Design review of a nanobody against Treponema Cmr5

The site on Cmr5, a Treponema protein associated with the CRISPR type III-B/RAMP module, is a helical surface where hydrocarbon side chains lie among charged and polar ones. A binder has to cover the greasy parts while leaving the polar groups with either water or a partner. The binder here is a 116-residue nanobody. Every structure and every effect on binding is a computational judgment, and none is measured.

Target sequence: MNTSINKASRNKMLALIHLQKNKAKITDEQYIGILLDHAGVDSASKIENIKQFKSVIDALNKILIAQGKAPLGSSQNFTPQSQRFLNAVRAKANAVLGNHSKNRLQGYLNKMGKSCLEDCSMRELRRVMGFLSIIEKKY

Starting nanobody sequence: EVQLVESGGGLVQPGRSLTLSCAASGFAVSNYLMGWYRQAPGKQRELVAAILSSATLYADSVKGRFTISRDNAKNSIYLQMNSLRPEDTALYYCAAQPYNSYGFYWGQGTQVTVSS

Structure prediction before any mutation:
Amino acid sequence: MNTSINKASRNKMLALIHLQKNKAKITDEQYIGILLDHAGVDSASKIENIKQFKSVIDALNKILIAQGKAPLGSSQNFTPQSQRFLNAVRAKANAVLGNHSKNRLQGYLNKMGKSCLEDCSMRELRRVMGFLSIIEKKY
Amino acid sequence: EVQLVESGGGLVQPGRSLTLSCAASGFAVSNYLMGWYRQAPGKQRELVAAILSSATLYADSVKGRFTISRDNAKNSIYLQMNSLRPEDTALYYCAAQPYNSYGFYWGQGTQVTVSS
Repeated sequence: MNTSINKASRNKMLALIHLQKNKAKITDEQYIGILLDHAGVDSASKIENIKQFKSVIDALNKILIAQGKAPLGSSQNFTPQSQRFLNAVRAKANAVLGNHSKNRLQGYLNKMGKSCLEDCSMRELRRVMGFLSIIEKKY
Repeated sequence: EVQLVESGGGLVQPGRSLTLSCAASGFAVSNYLMGWYRQAPGKQRELVAAILSSATLYADSVKGRFTISRDNAKNSIYLQMNSLRPEDTALYYCAAQPYNSYGFYWGQGTQVTVSS
């Protein structure tokens, strides 16, 4: 069971969710829908474990990214330039991997100790771009 | 192979309606954030509407006029565009954001032209 969180960490994740809601400029009804869909609760105060918190945080970050905004709570602070590079890595991955799939990129990210591109530093993103270039040459 | 194929674009008069369709293959639309983006000449591509699980989002310029929907059985999303205006003229793209957020899948686009 991987669900215990201390009060300080809980408070930080609740604050992050509040910031995400405000930045995404979604209505209370949309927000409650996200909580129900991704954590099974109708209030953030009812989220019980880190798995539920991460699911809600990930959903809200997907919305921010779709709006062209930087995600929040990433281990990286993306400037406009680094956000453009992240988007270039995403576009390259789509072009090169297509149906060879997210599994191969995810395997490479796992070896780097990363769960997603949004957690990568600029150095790590350059390594991903290099990996994709090697794959591109073989196909 | 992941593919997104848009259809339903065309030339319409202002005030009329149009429905865009996006058929997806190679993944289930229910598992992804799906969206409609548009790009007018000389402008950056912008989000028009998105759907994630039960949540929908709209650009301020289209709220009340456009509706995004999803049909999981047909693995498709739609954009109902009502009360079309000349400023809605653009190339409309279907997009999918993968579960792990590593890049977007894009369709080829379908042209919508609103003119007298």

Numbering is sequential along each chain and follows no antibody scheme. Each variant is compared with the parent sequence, meaning the best design up to that point.

The first variant combines Leu33Tyr, Ser53Leu, Ser54Met and Tyr105Leu. In the binder's CDR1, Leu33 rests against target Lys62, Ile63 and Ala66. In CDR2, Ser53 touches target Asp37 and hydrogen-bonds to His38, while Ser54 bonds to target Asp37 through both backbone and side chain. Tyr105, in CDR3, only grazes the target. The predicted binding call is a large loss, and no reliable bound structure emerges. Removing two hydroxyls from polar partners and crowding position 33 are both plausible causes, but they cannot be separated.

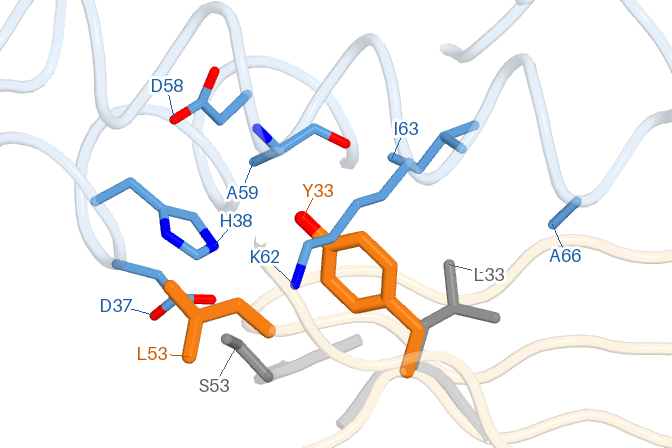
Leu33Tyr and Ser53Leu are overlaid on the parent's pose near target Asp37, His38, Lys62 and Ile63, with old side chains gray, new ones orange and target residues blue. In every panel, a dashed line is a polar contact in that particular model; the description keeps to bonds found in a majority of the models.

The next variant carries Thr56Gln in CDR2, with Gln97Ile, Tyr102Thr and Gly103Asp in CDR3. The backbone of Thr56 bonds to target Gln30, and Gln97 lies against target Lys62 and bonds to its backbone. Tyr102 contacts target Lys102, Leu105 and Leu117, while Gly103 skims target Arg90. This set is flagged as probably indistinguishable from the parent sequence in predicted binding, and it is not kept. In a shifted pose, binder Gln56 retains the backbone bond, Ile97 meets target Ile65 and Ala66, Thr102 meets target Ile65, and Asp103 forms a salt bridge with target Arg90. Binder Tyr105 replaces Asn100 in bonding to target Gln106. The new contacts may simply offset the old.

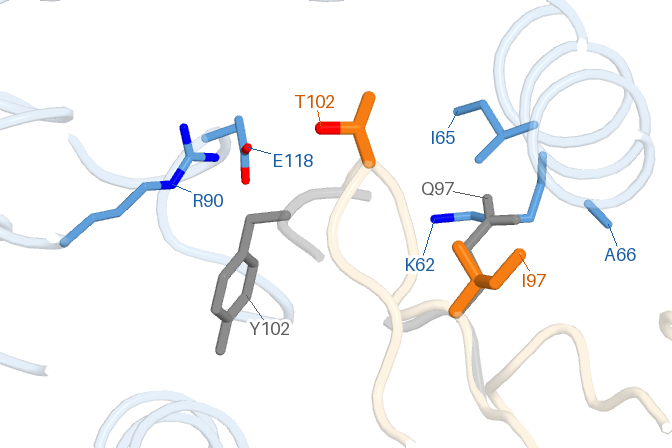
Tyr102Thr and Gln97Ile appear near target Lys62, Ile65, Ala66 and Arg90, with the old binder overlaid on the new pose.

Leu52Val, Ser53Trp, Ser101Thr and Phe104Tyr come together. Leu52, in CDR2, sits on target Ala59 and Ile63, and its neighbor Ser53 bonds to target His38. In CDR3, the backbone of Ser101 bonds to target Arg90, while Phe104 covers target Ile65 and Ala66 and makes a backbone bond to target Asn94. By the calculation, the combination appears to compromise binding severely. It yields no dependable pose to inspect. Tryptophan may be too large for the serine's place, though any of the four changes could contribute.

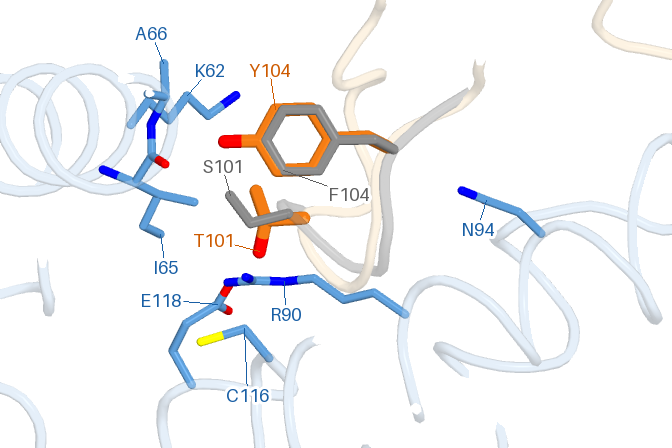
Phe104Tyr and Ser101Thr are overlaid on the parent's pose near target Ile65, Ala66, Arg90 and Asn94.

Gln97Trp alone replaces the CDR3 glutamine that lies along target Lys62 and bonds to its backbone. Against this target, the variant is predicted to be a far worse binder than the parent sequence, and its placement is uncertain. The lost hydrogen bond is unlikely to be the whole reason, since the variant containing Ile97 also gives it up and holds level. More probably, the broad, rigid indole does not fit against the helix.

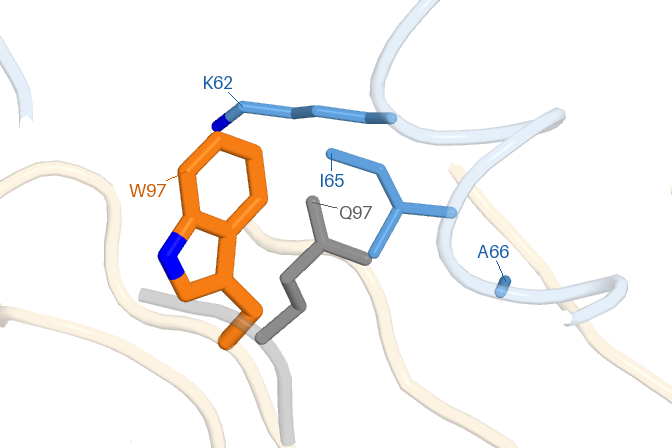
Gln97Trp is overlaid on the parent's pose beside target Lys62, Ile65 and Ala66.

Another variant brings Leu33Ile, Tyr99Phe, Tyr102Leu and Tyr105Lys. Binder Leu33 contacts target Lys62, Ile63 and Ala66, and the backbone of Tyr99, in CDR3, bonds to that same lysine. Tyr102 leans on target Lys102, Leu105 and Leu117, while Tyr105 lies at the edge of the interface. With the binder modified in this way, its predicted affinity falls sharply. No trustworthy structure is available to explain why. Isoleucine branches closer to the backbone than leucine and might fit position 33 poorly, but that change is not isolated.

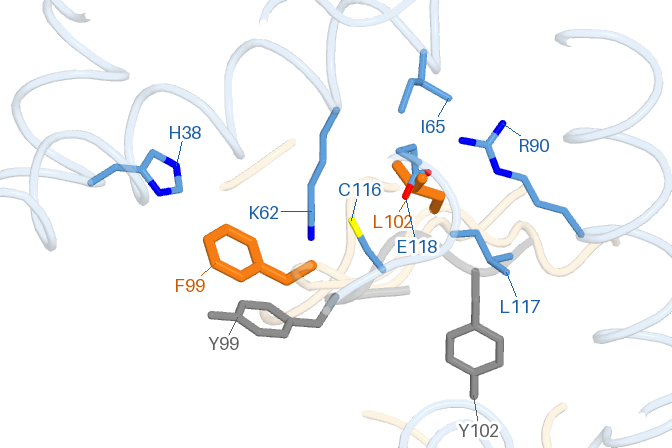
Tyr102Leu and Tyr99Phe are overlaid on the parent's pose near target Lys62, Ile65, Arg90 and Leu117.

Ser54Lys, Tyr99Phe, Tyr102Asn and Gly103Thr follow. They replace the serine that holds target Asp37, the tyrosines that reach target Lys62 and the patch around target Leu117, and the glycine near target Arg90. Introducing them greatly decreases the expected affinity, and the complex cannot be modelled with confidence. A lysine near an aspartate looks attractive on paper, but its long chain may be unable to reproduce the serine's short hydrogen bond. The CDR3 changes may share the blame.

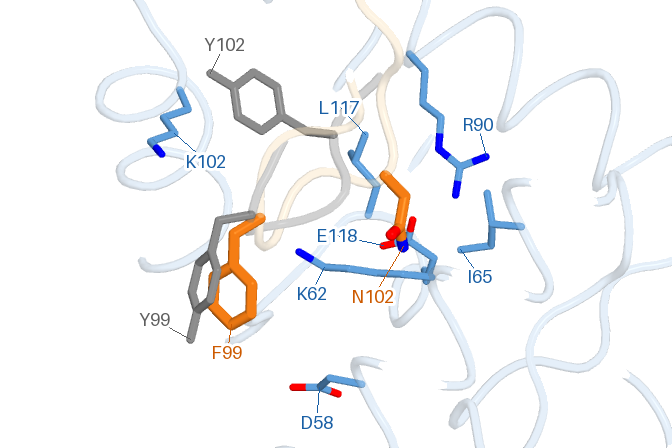
Tyr102Asn and Tyr99Phe are overlaid on the parent's pose near target Asp58, Lys62, Lys102 and Leu117.

Tyr32Leu, Leu33Trp, Leu52Asn and Leu57Ile alter CDR1 and CDR2. Binder Tyr32 hydrogen-bonds to target Lys102, and the three leucines all converge on target Ile63. The computed call on binding is a heavy loss, with no credible pose. A reasonable inference is that making one leucine bulky, one polar and one differently branched disrupts their shared hydrophobic contact, although the missing tyrosine bond could also matter.

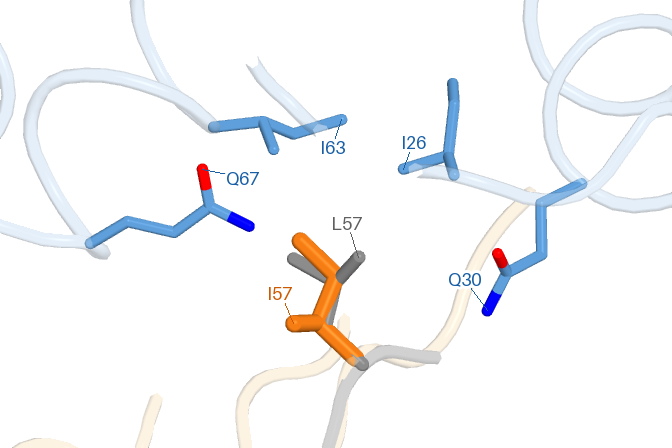
Leu57Ile is overlaid on the parent's pose among target Ile26, Gln30, Ile63 and Gln67.

Leu52Ile by itself moves one methyl group in the CDR2 side chain that rests on target Ala59 and Ile63. The prediction flags it as probably looser than the parent sequence. Ile52 keeps both partners and adds target Lys62, and binder Tyr105 reaches target Asn103. However, the pose shifts, and the bonds from binder Gln97 to target Lys62 and from binder Asn100 to target Gln106 disappear. Shape seems to matter here even when size and greasiness are conserved.

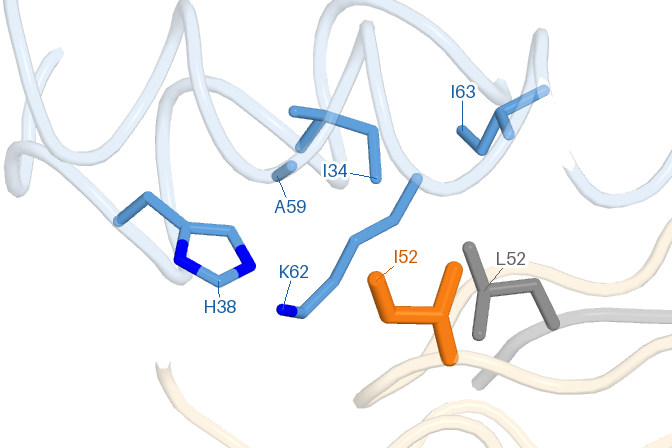
Leu52Ile is shown with target Ile34, His38, Ala59, Lys62 and Ile63.

Gln97Ile, Pro98Gly, Ser101Gly and Gly103Arg all fall in CDR3. Gln97 bonds to the backbone of target Lys62, which Pro98 brushes. Ser101 makes a backbone bond to target Arg90, which Gly103 brushes. In the prediction, this set appears to boost binding, and it becomes the parent sequence. Ile97 settles on target Ile65 and Ala66, while the new glycines and Arg103 make only glancing contacts, the arginine near target Glu118 and Asp119. The pose moves, letting binder Ala28 and Asn31 bond to the backbones of target Gly113 and Met112, while binder Asn100 loses target Gln106. Hydrophobic fit, a freer loop and complementary charge could all help. Ile97 cannot take sole credit, particularly as it also occurs in the earlier neutral variant.

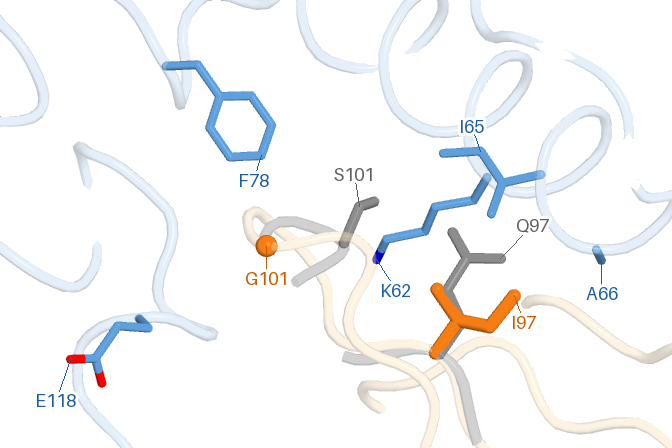
Gln97Ile and Ser101Gly appear near target Lys62, Ile65, Ala66 and Glu118, with the old binder overlaid on the new pose.

On this new parent, Phe104Leu shrinks the CDR3 side chain lying on target Ile65. The variant is predicted to be about as good a binder as the parent sequence, so Phe104 stays. Leucine hardly reaches target Ile65, but binder Tyr37 gains contact with target Ala66, and the backbone of binder Asn100 bonds to target Asp58. Either the ring contributes little or these gains make up for it.

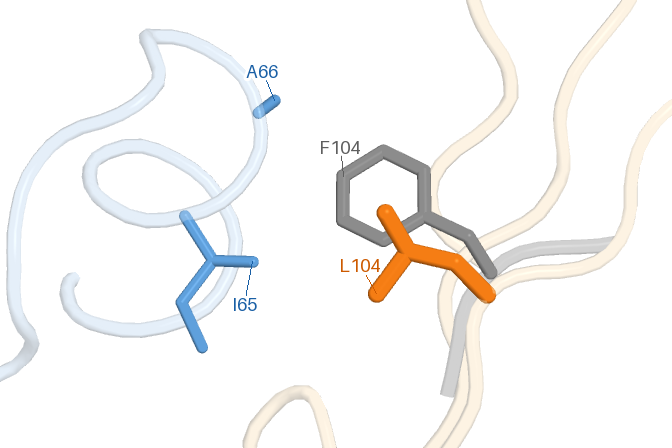
Phe104Leu is shown beside target Ile65 and Ala66.

Gly98Leu, Tyr99Lys, Asn100Gly and Phe104Glu again alter CDR3. In the parent, Gly98 skims target Lys62 and Asp119, and Tyr99 contacts target Lys62, Cys120 and Ser121. The backbone of Asn100 bonds to target Asn77, and Phe104 covers target Ile65. With these changes in the binder, its computed affinity falls. Lys99 lies against target Asp58, Lys62 and Asp119, but the other three new residues scarcely engage. The shifted pose gains a bond from binder Ser53 to target His38 and loses those made by binder Ala28 and Asn31. Those losses, or a carboxylate placed beside target Ile65, may explain the decline.

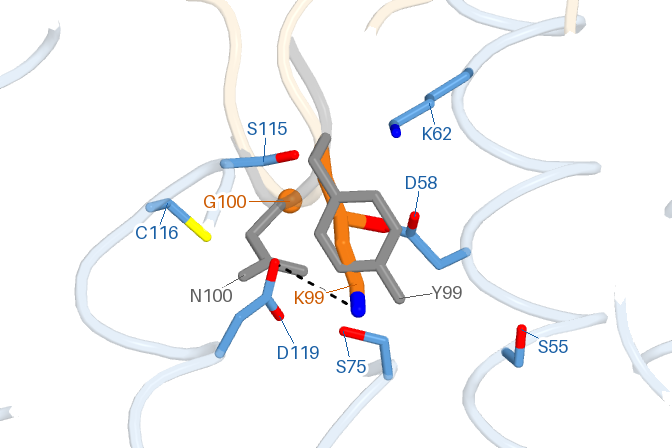
Tyr99Lys and Asn100Gly are shown near target Asp58, Lys62, Ser115 and Asp119.

Ala55Val enlarges a CDR2 residue that only just reaches target Ile34 and Asp37. Introducing it increases the predicted affinity, and it is carried forward. Val55 fits against target Gln30, Gly33 and Ile34, with no contact changes elsewhere. Glycine leaves a shallow hollow on a helix, and the two added methyl groups probably fill it.

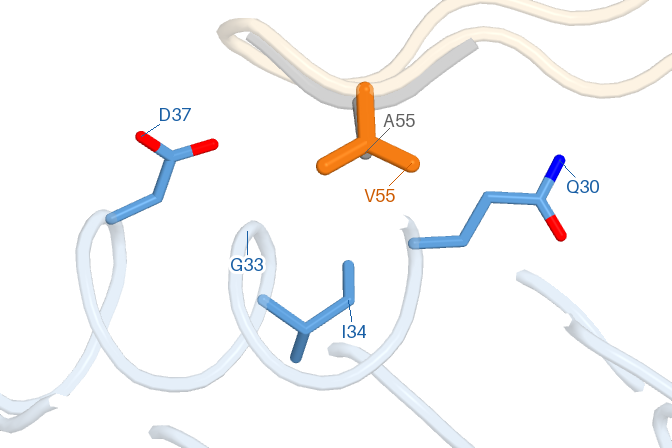
Ala55Val is shown with target Gln30, Gly33, Ile34 and Asp37.

Ile97Arg puts a long, charged side chain at the CDR3 position that rests on target Ile65 and Ala66. The modelled binding call is a large loss. Arg97 merely grazes target Lys62 and Ile65, and binder Leu33 and Leu52 both come away from target Ile63. New contacts from binder Tyr99 to target Asp119 and from binder Tyr102 to target Phe78 evidently do not compensate. Together with the tryptophan result, this suggests that position 97 has room for only a moderately sized side chain, and charge may add a further cost.

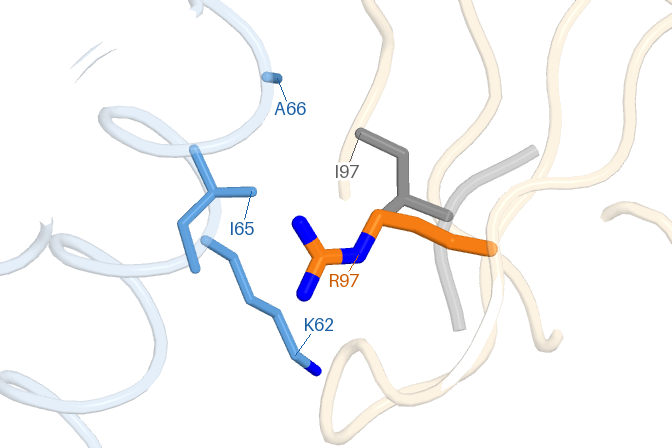
Ile97Arg is shown beside target Lys62, Ile65 and Ala66.

Tyr99Lys, now on its own, replaces a CDR3 ring that lies against target Asp58 and Lys62. By the calculation it appears to boost binding, and it joins the parent sequence. Lys99 has no lasting contact with the target, but binder Tyr102 now touches and hydrogen-bonds to target Asp58. The bonds from binder Ala28 and Asn31 are lost, as is the contact of binder Tyr32 with target Lys114. The benefit may be indirect, with the loop rearranging once the ring is gone. This result also suggests that neither Lys99 nor the loss of those CDR1 bonds is enough to explain the earlier decline of the variant containing it.

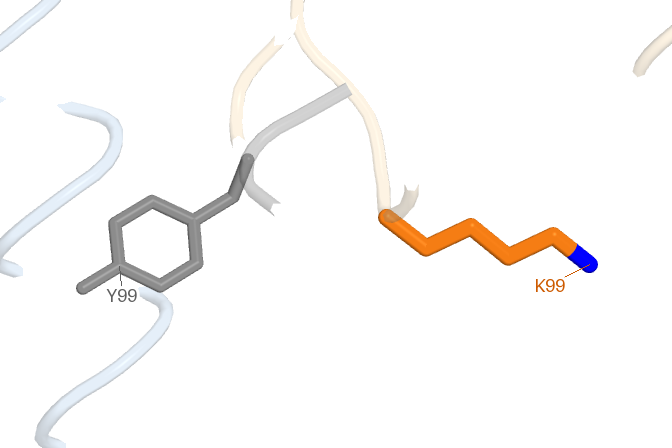
Tyr99Lys is shown with the old binder overlaid on the new pose and no target residue close enough to draw.

Tyr102Asn shortens the CDR3 residue that now bonds to target Asp58 and spreads over target Asn61, Lys62 and Ile65. The variant is expected to bind about as well as the parent sequence, and Tyr102 is retained. The pose shifts, and Asn102 finds no stable partner. The contacts do not explain why this costs so little, and the result casts doubt on Tyr102 as the source of the gain from Tyr99Lys.

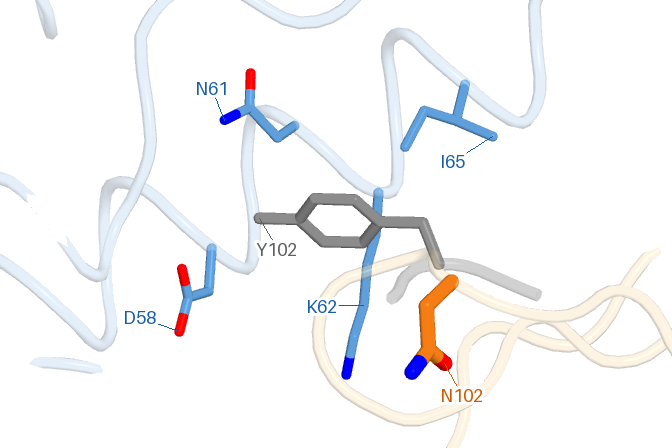
Tyr102Asn is shown with target Asp58, Asn61, Lys62 and Ile65.

The best design overall carries Ala55Val, Gln97Ile, Pro98Gly, Tyr99Lys, Ser101Gly and Gly103Arg. It is predicted to bind far better than the starting nanobody, and its interface is modelled with confidence.

Final nanobody sequence: EVQLVESGGGLVQPGRSLTLSCAASGFAVSNYLMGWYRQAPGKQRELVAAILSSVTLYADSVKGRFTISRDNAKNSIYLQMNSLRPEDTALYYCAAIGKNGYRFYWGQGTQVTVSS

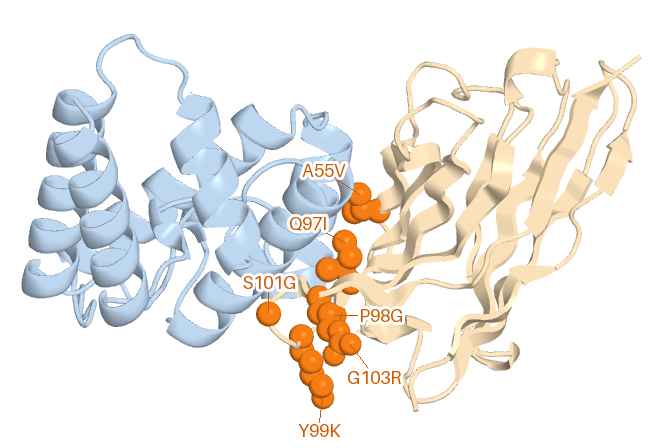
The whole final complex is shown with the target pale blue, the binder pale orange and the side chains that differ from the start as orange spheres.

The predictions favor a binder that covers target Ile63, Ile65 and Ala66 with well-fitted aliphatic side chains: leucines at binder positions 33, 52 and 57, and isoleucine at 97. Framework Tyr37 and Leu47 extend that contact over target Ala66 and Gln67. In CDR2, they favor valine at 55 against target Gly33 and Ile34. The best design also keeps small serines at 53 and 54 beside target Asp37, along with a backbone bond from position 56 to target Gln30. The case for binder residues 33, 53, 54 and 57 rests on contacts and combined changes only.

Elsewhere in CDR3, the predictions prefer lysine to tyrosine at 99 and tolerate smaller residues at 102 and 104, despite the contacts those rings make. They disfavor tryptophan or arginine at 97 and isoleucine at 52, and every combination tried that enlarges either CDR2 serine or replaces Leu33 is predicted to bind far worse.